Biochemist: The target is an HD domain-containing protein from a Gemmatimonadota bacterium, possibly just one domain of it, and the binder is a 72-residue minibinder.

Target: MAALVEEWADEMEVSPQERSRWLRAVWLHDALRDAPGTRGTTHGGAAADRAAQDGESDRGVLDAVRYHSSGYAGWDDVGKMLYLADFLEPGRRSRRKQRAKLAKRVPHDRDGVLREVVALQVRSRLRAGRTIHPLTVEFWNSLAER

Starting design: MSKDREKLYNKLQKELRKVLKTSDEIEMFIILRALVLLKNTDMSPEEVIEKVRKIYSDNPEKFDKVFKRVLS

In silico complex, binder last:
């Protein structure tokens, strides 16, 4: 996940400060990945609160972690990039060609890629008989019209 | 949930299963928005339909296609 985010940060020529924000979100997300048996918005909220207690003060980084599973219409670039990196990381075997093609579009059509990724995840959840978080629907609607 | 609201909910769930086969993203989210409103508010069926119409006003043809099937 970090390697993909670093590649995007280089290609998009973001400031060192913005690059640091993206990488902190990835590191906090990776710490959550090592916690077994927890998921959803409640898990992200506890992790964001823990990160704030540990010294993270950047609202965009905290919101990225807080809403990482559902998406959030109020995200800045940090949350959007973390969401994409989680879905598009190379370790996923299914749809490898599609994911690689989407990943190449991110620097130039980020919100277009986000709408496609959200729709793919929603479709997958619905086919598995799972519910869709209201924040995910709001997030999808907030994209591409900016 | 009232009987009228539950009837609309069930019709929307059936239509969602059909739309999943066609992979139309906009129709899928039209239906999902209506389902979320029914689950998370006390809006009447008419209020739900009108709110969803306004949210998706950029796609009136897809809105009409979904609700023509749902309300038939």
């Amino acid at each position: 996940m970090a390697a993909l985010v670093e590649e995007w940060a280089d290609e998009m020529e973001v400031s060192p400060q913005e690059r640091s924000r993206w990488l902190r979100a990835v590191w906090l997300h990776d710490a959550l990945r090592d916690a077994p048996g927890t998921r959803g918005t409640t898990h992200g909220g506890a992790a964001a609160d823990r990160a704030a207690q540990d010294g993270e003060s950047d609202r965009g980084v905290l919101d990225a972690v807080r809403y990482h599973s559902s998406g959030y219409a109020g995200w800045d670039d940090v949350g959007k990039m973390l969401y994409l990196a989680d879905f598009l990381e190379p370790g996923r075997r299914s749809r490898r060609k599609q994911r690689a093609k989407l990943a190449k579009r991110v620097p130039h059509d980020r919100d277009g890629v986000l709408r496609e990724v959200v729709a793919l995840q929603v479709r997958s959840r619905l086919r598995a008989g799972r519910t869709i978080h209201p924040l995910t629907v709001e997030f999808w609607n907030s994209l591409a019209e900016r | 949930m009232s009987k009228d609201r539950e009837k609309l909910y069930n019709k929307l769930q059936k239509e969602l299963r059909k739309v999943l086969k066609t992979s139309d993203e906009i129709e899928m989210f039209i239906i999902l928005r209506a389902l979320v409103l029914l689950k998370n508010t006390d809006m009447s069926p008419e209020e739900v339909i009108e709110k969803v119409r306004k949210i998706y006003s950029d796609n009136p043809e897809k809105f009409d296609k979904v609700f023509k099937r749902v309300l038939s």

How does the design sit?

Structural biologist: Every structure and outcome here is computed, with nothing measured at the bench. The binder's second helix lays M28, F29, L32, R33 and V36 across a largely hydrophobic patch formed by target A119, V122, L126, I132, P134, V137 and W140. From the first helix, L16 and L20 rest on target L126, and from the third, Y56 hydrogen-bonds to target N141. Throughout, residues numbered above 100 belong to the target.

Biochemist: The first trial is Y56F. What happens?

Structural biologist: It is predicted to impair binding severely. Phenylalanine keeps the ring but lacks the hydroxyl for hydrogen bonding to target N141, and the binder can no longer be placed reliably. That bond may matter in this setting.

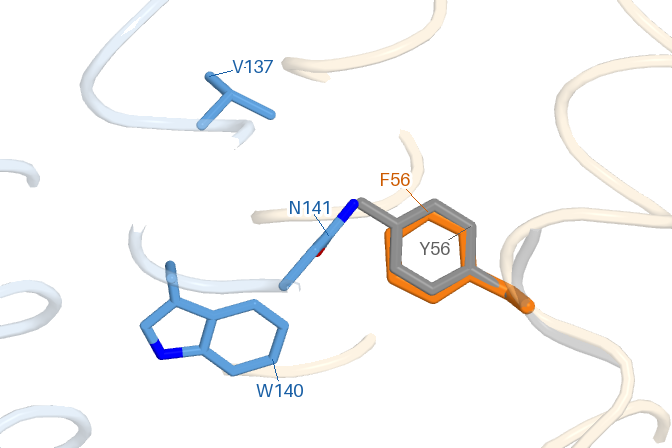
Y56F overlaid on the earlier pose near target V137, W140 and N141, with the old side chain gray, the new one orange and target residues blue, as in all close-ups. Throughout, dashed lines are the polar contacts of just the one model drawn; some don't hold up in repeat predictions, and the text doesn't count them.

Biochemist: What about L16M, L32G and R33I?

Structural biologist: Predicted affinity is much lower, with no dependable pose. L16 and L32 both lie against target L126, L32 also meets I132, and R33 covers V137. Glycine removes a hydrophobic side chain and tends to destabilize helices, so it is a plausible cause, but the three mutations cannot be separated.

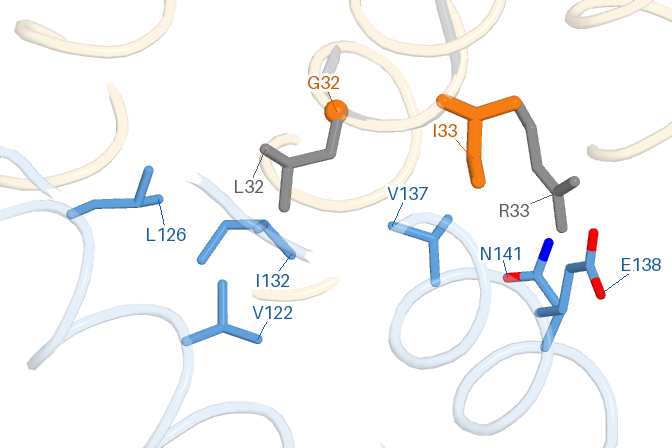
R33I and L32G overlaid on the earlier pose near target L126, I132 and V137.

Biochemist: And Y56S?

Structural biologist: That is expected to hurt. The short serine makes no lasting contact where tyrosine reached target N141. Binder R33 picks up a hydrogen bond to N141, while F29 loses V137. The contacts leave it unclear why serine does less harm than phenylalanine.

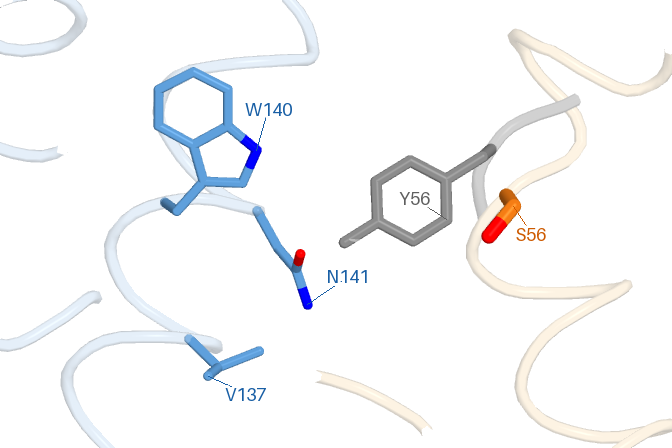
Y56S beside target V137, W140 and N141.

Biochemist: How do F29S, R33E and N40S fare together?

Structural biologist: They are expected to hurt badly, and the complex becomes uncertain. F29 sits among target A119, V122, V137 and W140, a hydrophobic hollow that a small polar serine would probably leave empty. R33 also touches V137 and N40 only grazes P134, but no single mutation can be blamed.

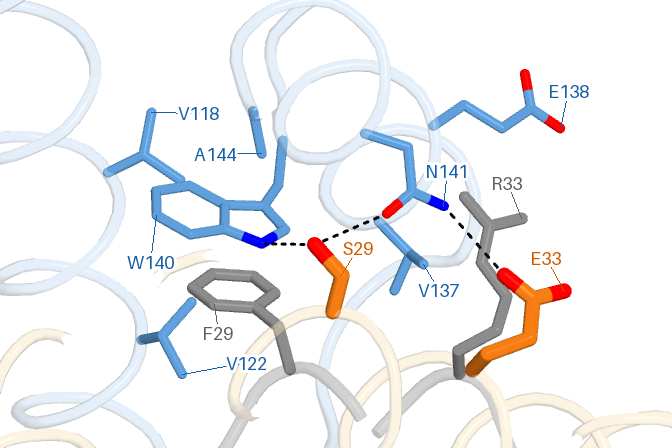
F29S and R33E near target V122, V137, W140 and N141.

Biochemist: Suppose the mutations are E6K, S23G and F29Y.

Structural biologist: Predicted affinity drops sharply, and no clear binding mode emerges. E6 has no steady contact and S23 only brushes target R123. That makes F29Y a suspect, since its hydroxyl could be costly to bury, although the other two might affect the binder's fold.

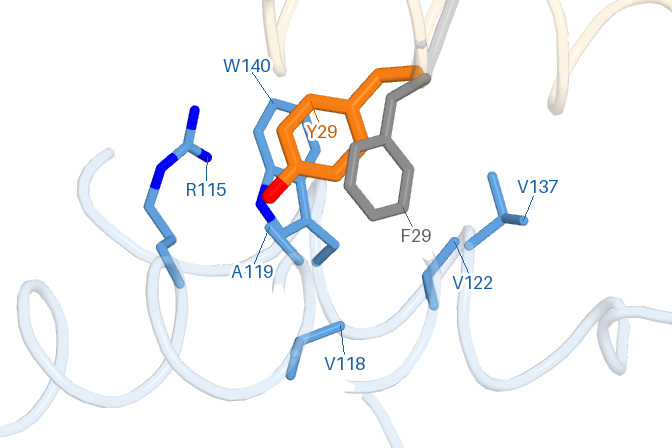
F29Y overlaid on the earlier pose among target A119, V122, V137 and W140.

Biochemist: What does R33E do alone?

Structural biologist: It is predicted to improve binding greatly, and this becomes the best design so far. Glutamate still lies against target V137 and adds a hydrogen bond to N141, whose amide can donate to a carboxylate. Binder T22 gains a backbone hydrogen bond to R123, and M28 now leans on that arginine, while F29 gives up V137 and Y56 packs less against N141. The new bond and this resettling probably both contribute.

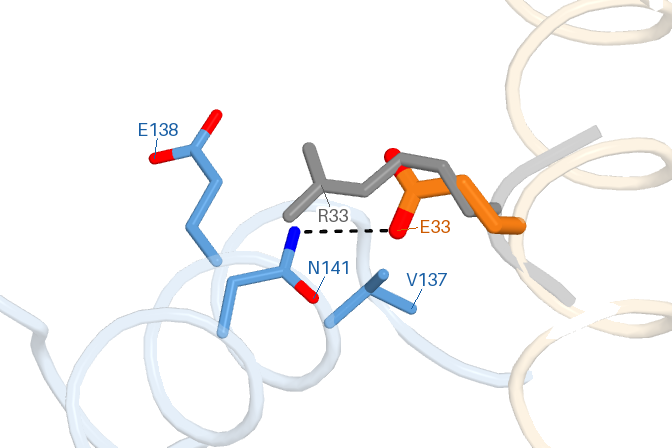
R33E beside target V137, E138 and N141.

Biochemist: With E33 carried forward, what do Y56V and D58F do?

Structural biologist: The pair is predicted to impair binding heavily, leaving no trustworthy pose. In the best design so far, Y56 hydrogen-bonds to target W140 and loop residue D58 rests against R146. Valine has neither tyrosine's reach nor its polar tip, and phenylalanine puts a bulky ring in the loop. Either could be responsible.

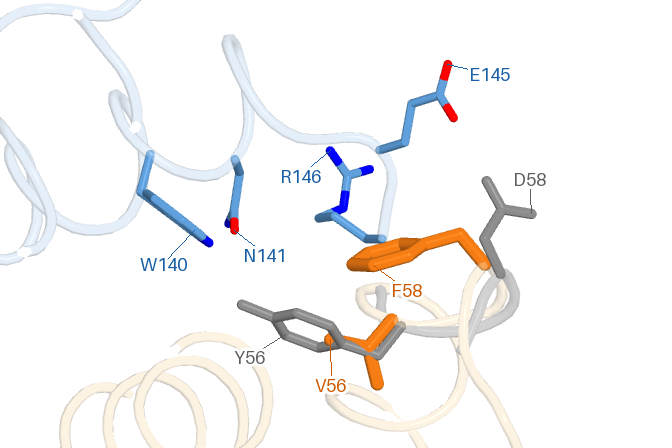
D58F and Y56V overlaid on the earlier pose near target W140, N141, E145 and R146.

Biochemist: What comes of L20I, T22D and E25V?

Structural biologist: Predicted affinity is lower. Isoleucine keeps target L126 but loses leucine's packing on R123 and its backbone hydrogen bonds to R123 and R127. Loop residue D22 preserves the backbone bond to R123, and V25 touches W140 as well as A119. The losses at position 20 are the most visible explanation, though that mutation is not isolated.

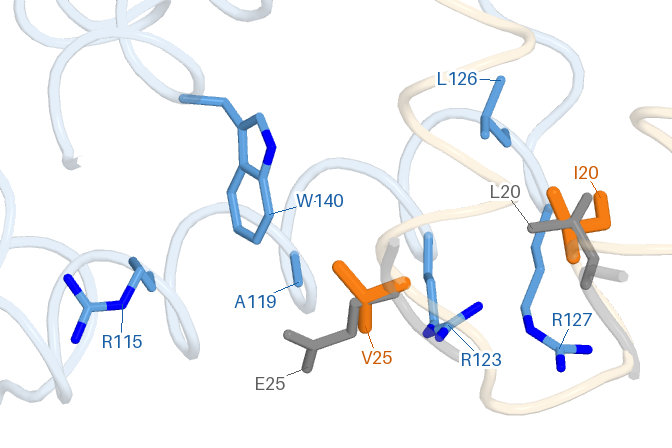
L20I and E25V near target A119, R123, L126, R127 and W140.

Biochemist: And S23D, E25D and N40Y?

Structural biologist: These are expected to help, and all three enter the best design so far. The shorter D25 keeps target A119, adds W140 and forms a salt bridge with R123 that glutamate did not make. Y40 settles against P134, which asparagine only grazed, and aromatic rings often pair well with proline. D23, like serine, hardly meets R123. The salt bridge and the ring may share the credit.

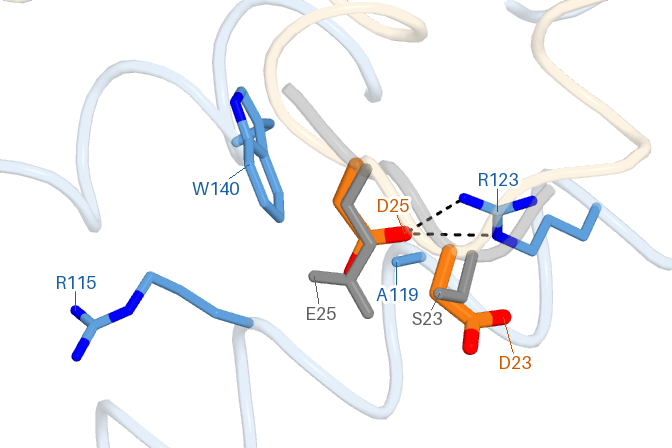
E25D and S23D near target A119, R123 and W140.

Biochemist: On that design, what is the effect of E33N?

Structural biologist: It is expected to hurt a great deal. E33 covers target V137 and hydrogen-bonds to N141, and with the shorter, neutral asparagine the binder has no convincing placement. Asparagine can form hydrogen bonds too, so the cause is not obvious.

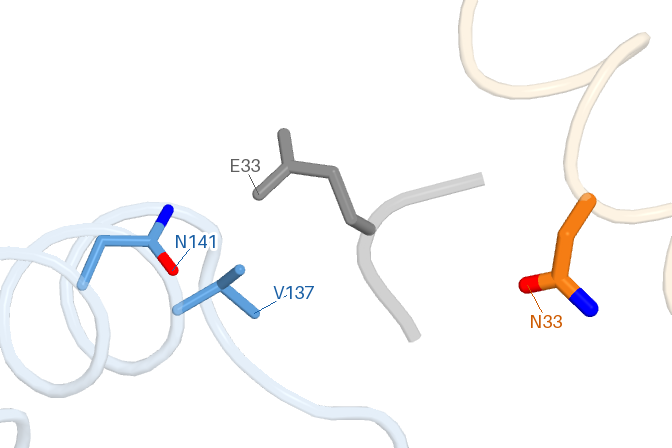
E33N overlaid on the earlier pose beside target V137 and N141.

Biochemist: What if E33N comes with R5K and N59H?

Structural biologist: Predicted affinity is about unchanged, so the best design so far stays. Here N33 makes glutamate's contacts with target V137 and N141, binder V36 gains V137, and Y56 gains a hydrogen bond to W140. Positions 5 and 59 make no steady contact before or after, so the contacts do not explain why they offset E33N.

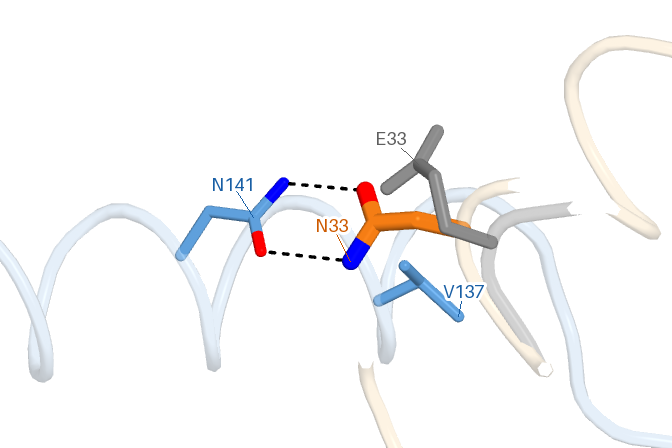
E33N beside target V137 and N141.

Biochemist: How about F29N with E33L?

Structural biologist: Together they are predicted to impair binding drastically, and the pose is in doubt. Asparagine puts a polar group where F29 meets target A119, V122 and W140, while leucine cannot hydrogen-bond to N141. Each swap appears mismatched to its surroundings.

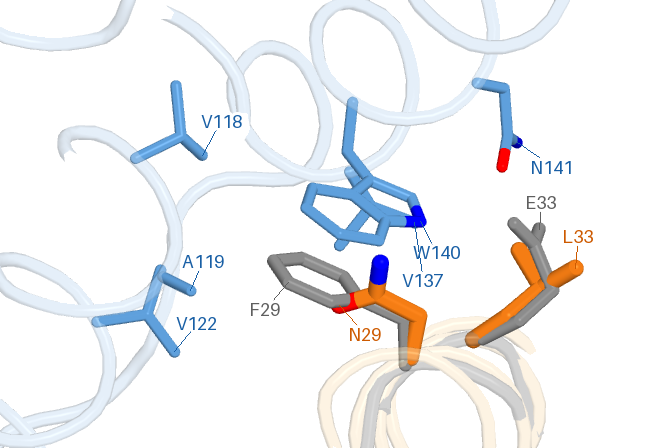
F29N and E33L overlaid on the earlier pose near target V122, V137, W140 and N141.

Biochemist: And E33N with Y56F?

Structural biologist: Predicted affinity is higher, making this the best design so far. N33 holds target V137 and the hydrogen bond to N141. F56 gives up tyrosine's bond to N141 and lies against W140 and R146 instead. Binder F29 and V36 gain V137 and I55 gains R146, while D25 loses W140.

Each mutation alone was strongly unfavorable, although Y56F was tried on the starting design. Perhaps the ring is free to move toward W140 and R146 once position 33 satisfies N141.

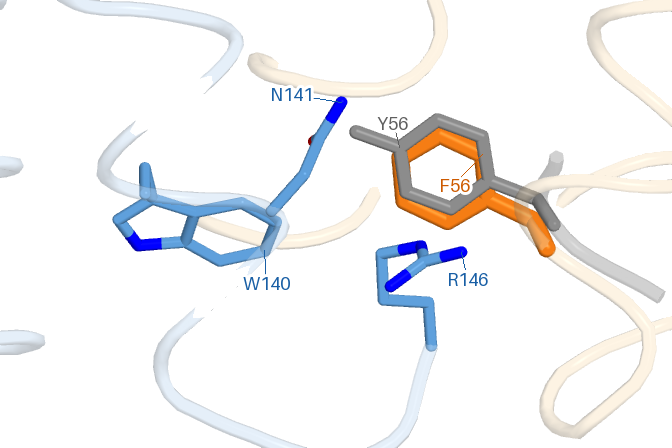
Y56F beside target W140, N141 and R146.

Biochemist: Keeping both, what do D23F and D24Y do?

Structural biologist: They are expected to make little difference and are not kept. Both loop positions only skim target R123, whether acidic or aromatic, which suggests that neither charge is essential.

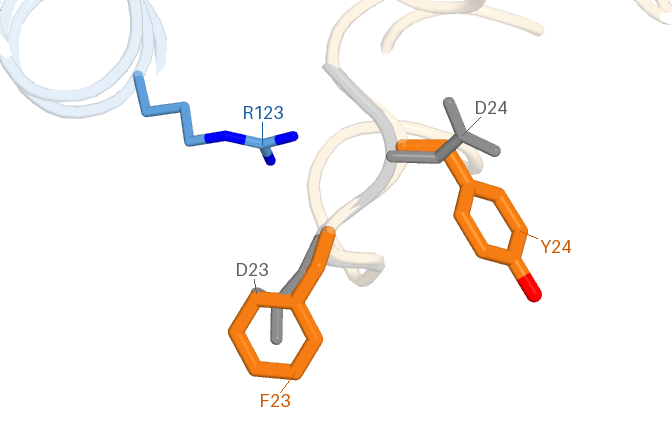
D23F and D24Y near target R123.

Biochemist: What about D24S?

Structural biologist: Predicted binding stays much the same, and D24 remains. Serine gains a backbone hydrogen bond to target R123, which aspartate only brushed, but binder L32 loses L126. The two effects may cancel.

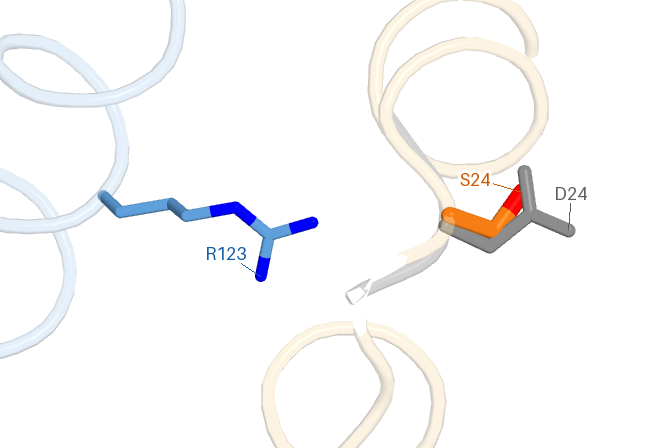
D24S beside target R123.

Biochemist: How do L20A, D23F and D25W turn out?

Structural biologist: They are expected to hurt substantially. A20 keeps only target L126, losing R123 and the backbone bond to R127. W25 lies against E116 and A119 but cannot form the salt bridge. Binder T22 and I55 also lose backbone bonds, and L32 shifts from L126 to I132. F23 gains A119, L120 and R123, and M28 gains L126, yet the added hydrophobic contact apparently does not make up for the losses.

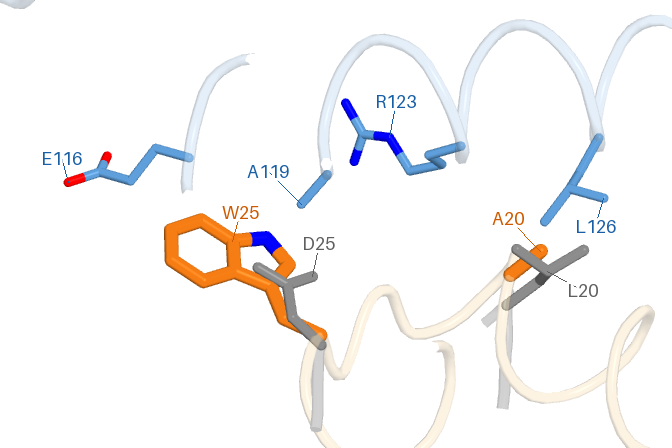
D25W and L20A near target E116, A119, R123 and L126.

Biochemist: And D25Y, F56S and N59S?

Structural biologist: That set is predicted to impair binding. Y25 touches target A119 and W140 without the R123 salt bridge, though binder D23 now supplies one. S56 loses the ring's contacts with W140 and R146, while S59 loses R146, as do the packing of I55 and a backbone bond from D58. The loosened hold on R146 is a likely contributor.

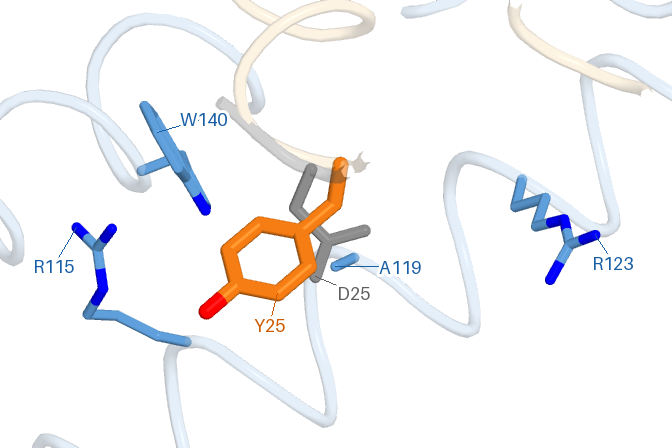
D25Y near target A119, R123 and W140.

Biochemist: What happens with L20A and I55E?

Structural biologist: Predicted affinity is far lower, with no reliable arrangement of the partners. L20 lies on target R123 and L126, and I55 on R146. Alanine has little surface to offer, and glutamate replaces hydrophobic packing with charge, so both edges of the interface may suffer.

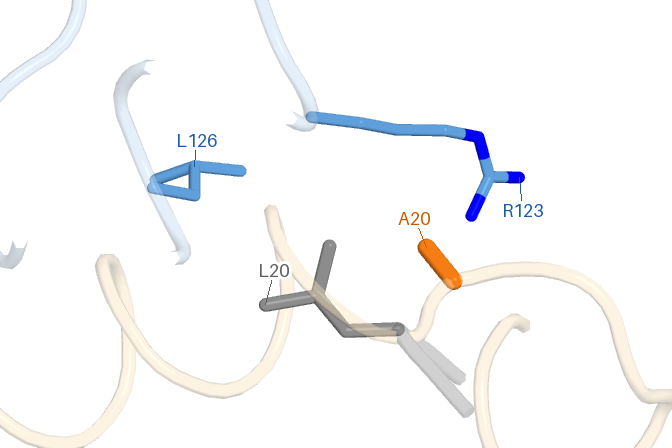
L20A overlaid on the earlier pose near target R123 and L126.

Biochemist: Which design is best overall?

Structural biologist: The one from the E33N and Y56F trial. It differs from the start by S23D, E25D, R33N, N40Y and Y56F, with much higher predicted affinity and a confidently modelled interface.

Final design: MSKDREKLYNKLQKELRKVLKTDDDIEMFIILNALVLLKYTDMSPEEVIEKVRKIFSDNPEKFDKVFKRVLS

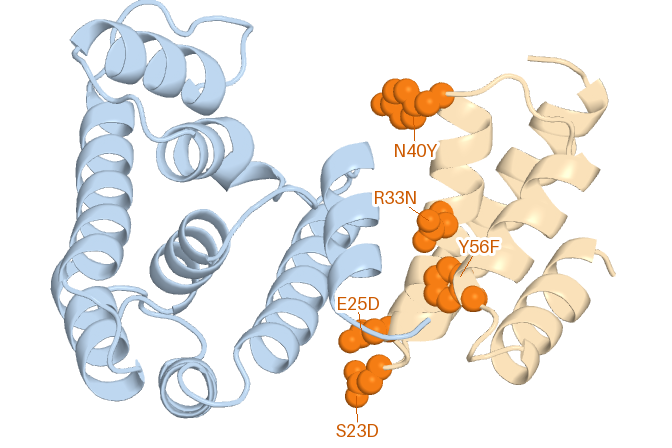
The whole final complex, with the target pale blue, the binder pale orange and the side chains that differ from the start as orange spheres.

Biochemist: So what does this target want from a binder?

Structural biologist: The predictions favor a hydrophobic center with well-placed polar partners around it. Binder F29 fills the hollow by target V122 and W140, supported by M28. Leucines 16, 20 and 32 cover L126, while V36 and Y40 cover P134. Target R123 suits an acidic partner such as D25, and N141 a hydrogen-bonding side chain at position 33, either glutamate alongside Y56 or asparagine alongside F56. An aromatic ring at 56, with I55 and the following loop, engages W140 and R146. Positions 23 and 24 appear more tolerant.

The predictions argue against small side chains at 56 and against replacing L20 or making position 29 polar, although those two positions only ever changed alongside others. Positions 33 and 56 are best chosen together, because the predicted effect of a mutation at either depends on the rest of the design.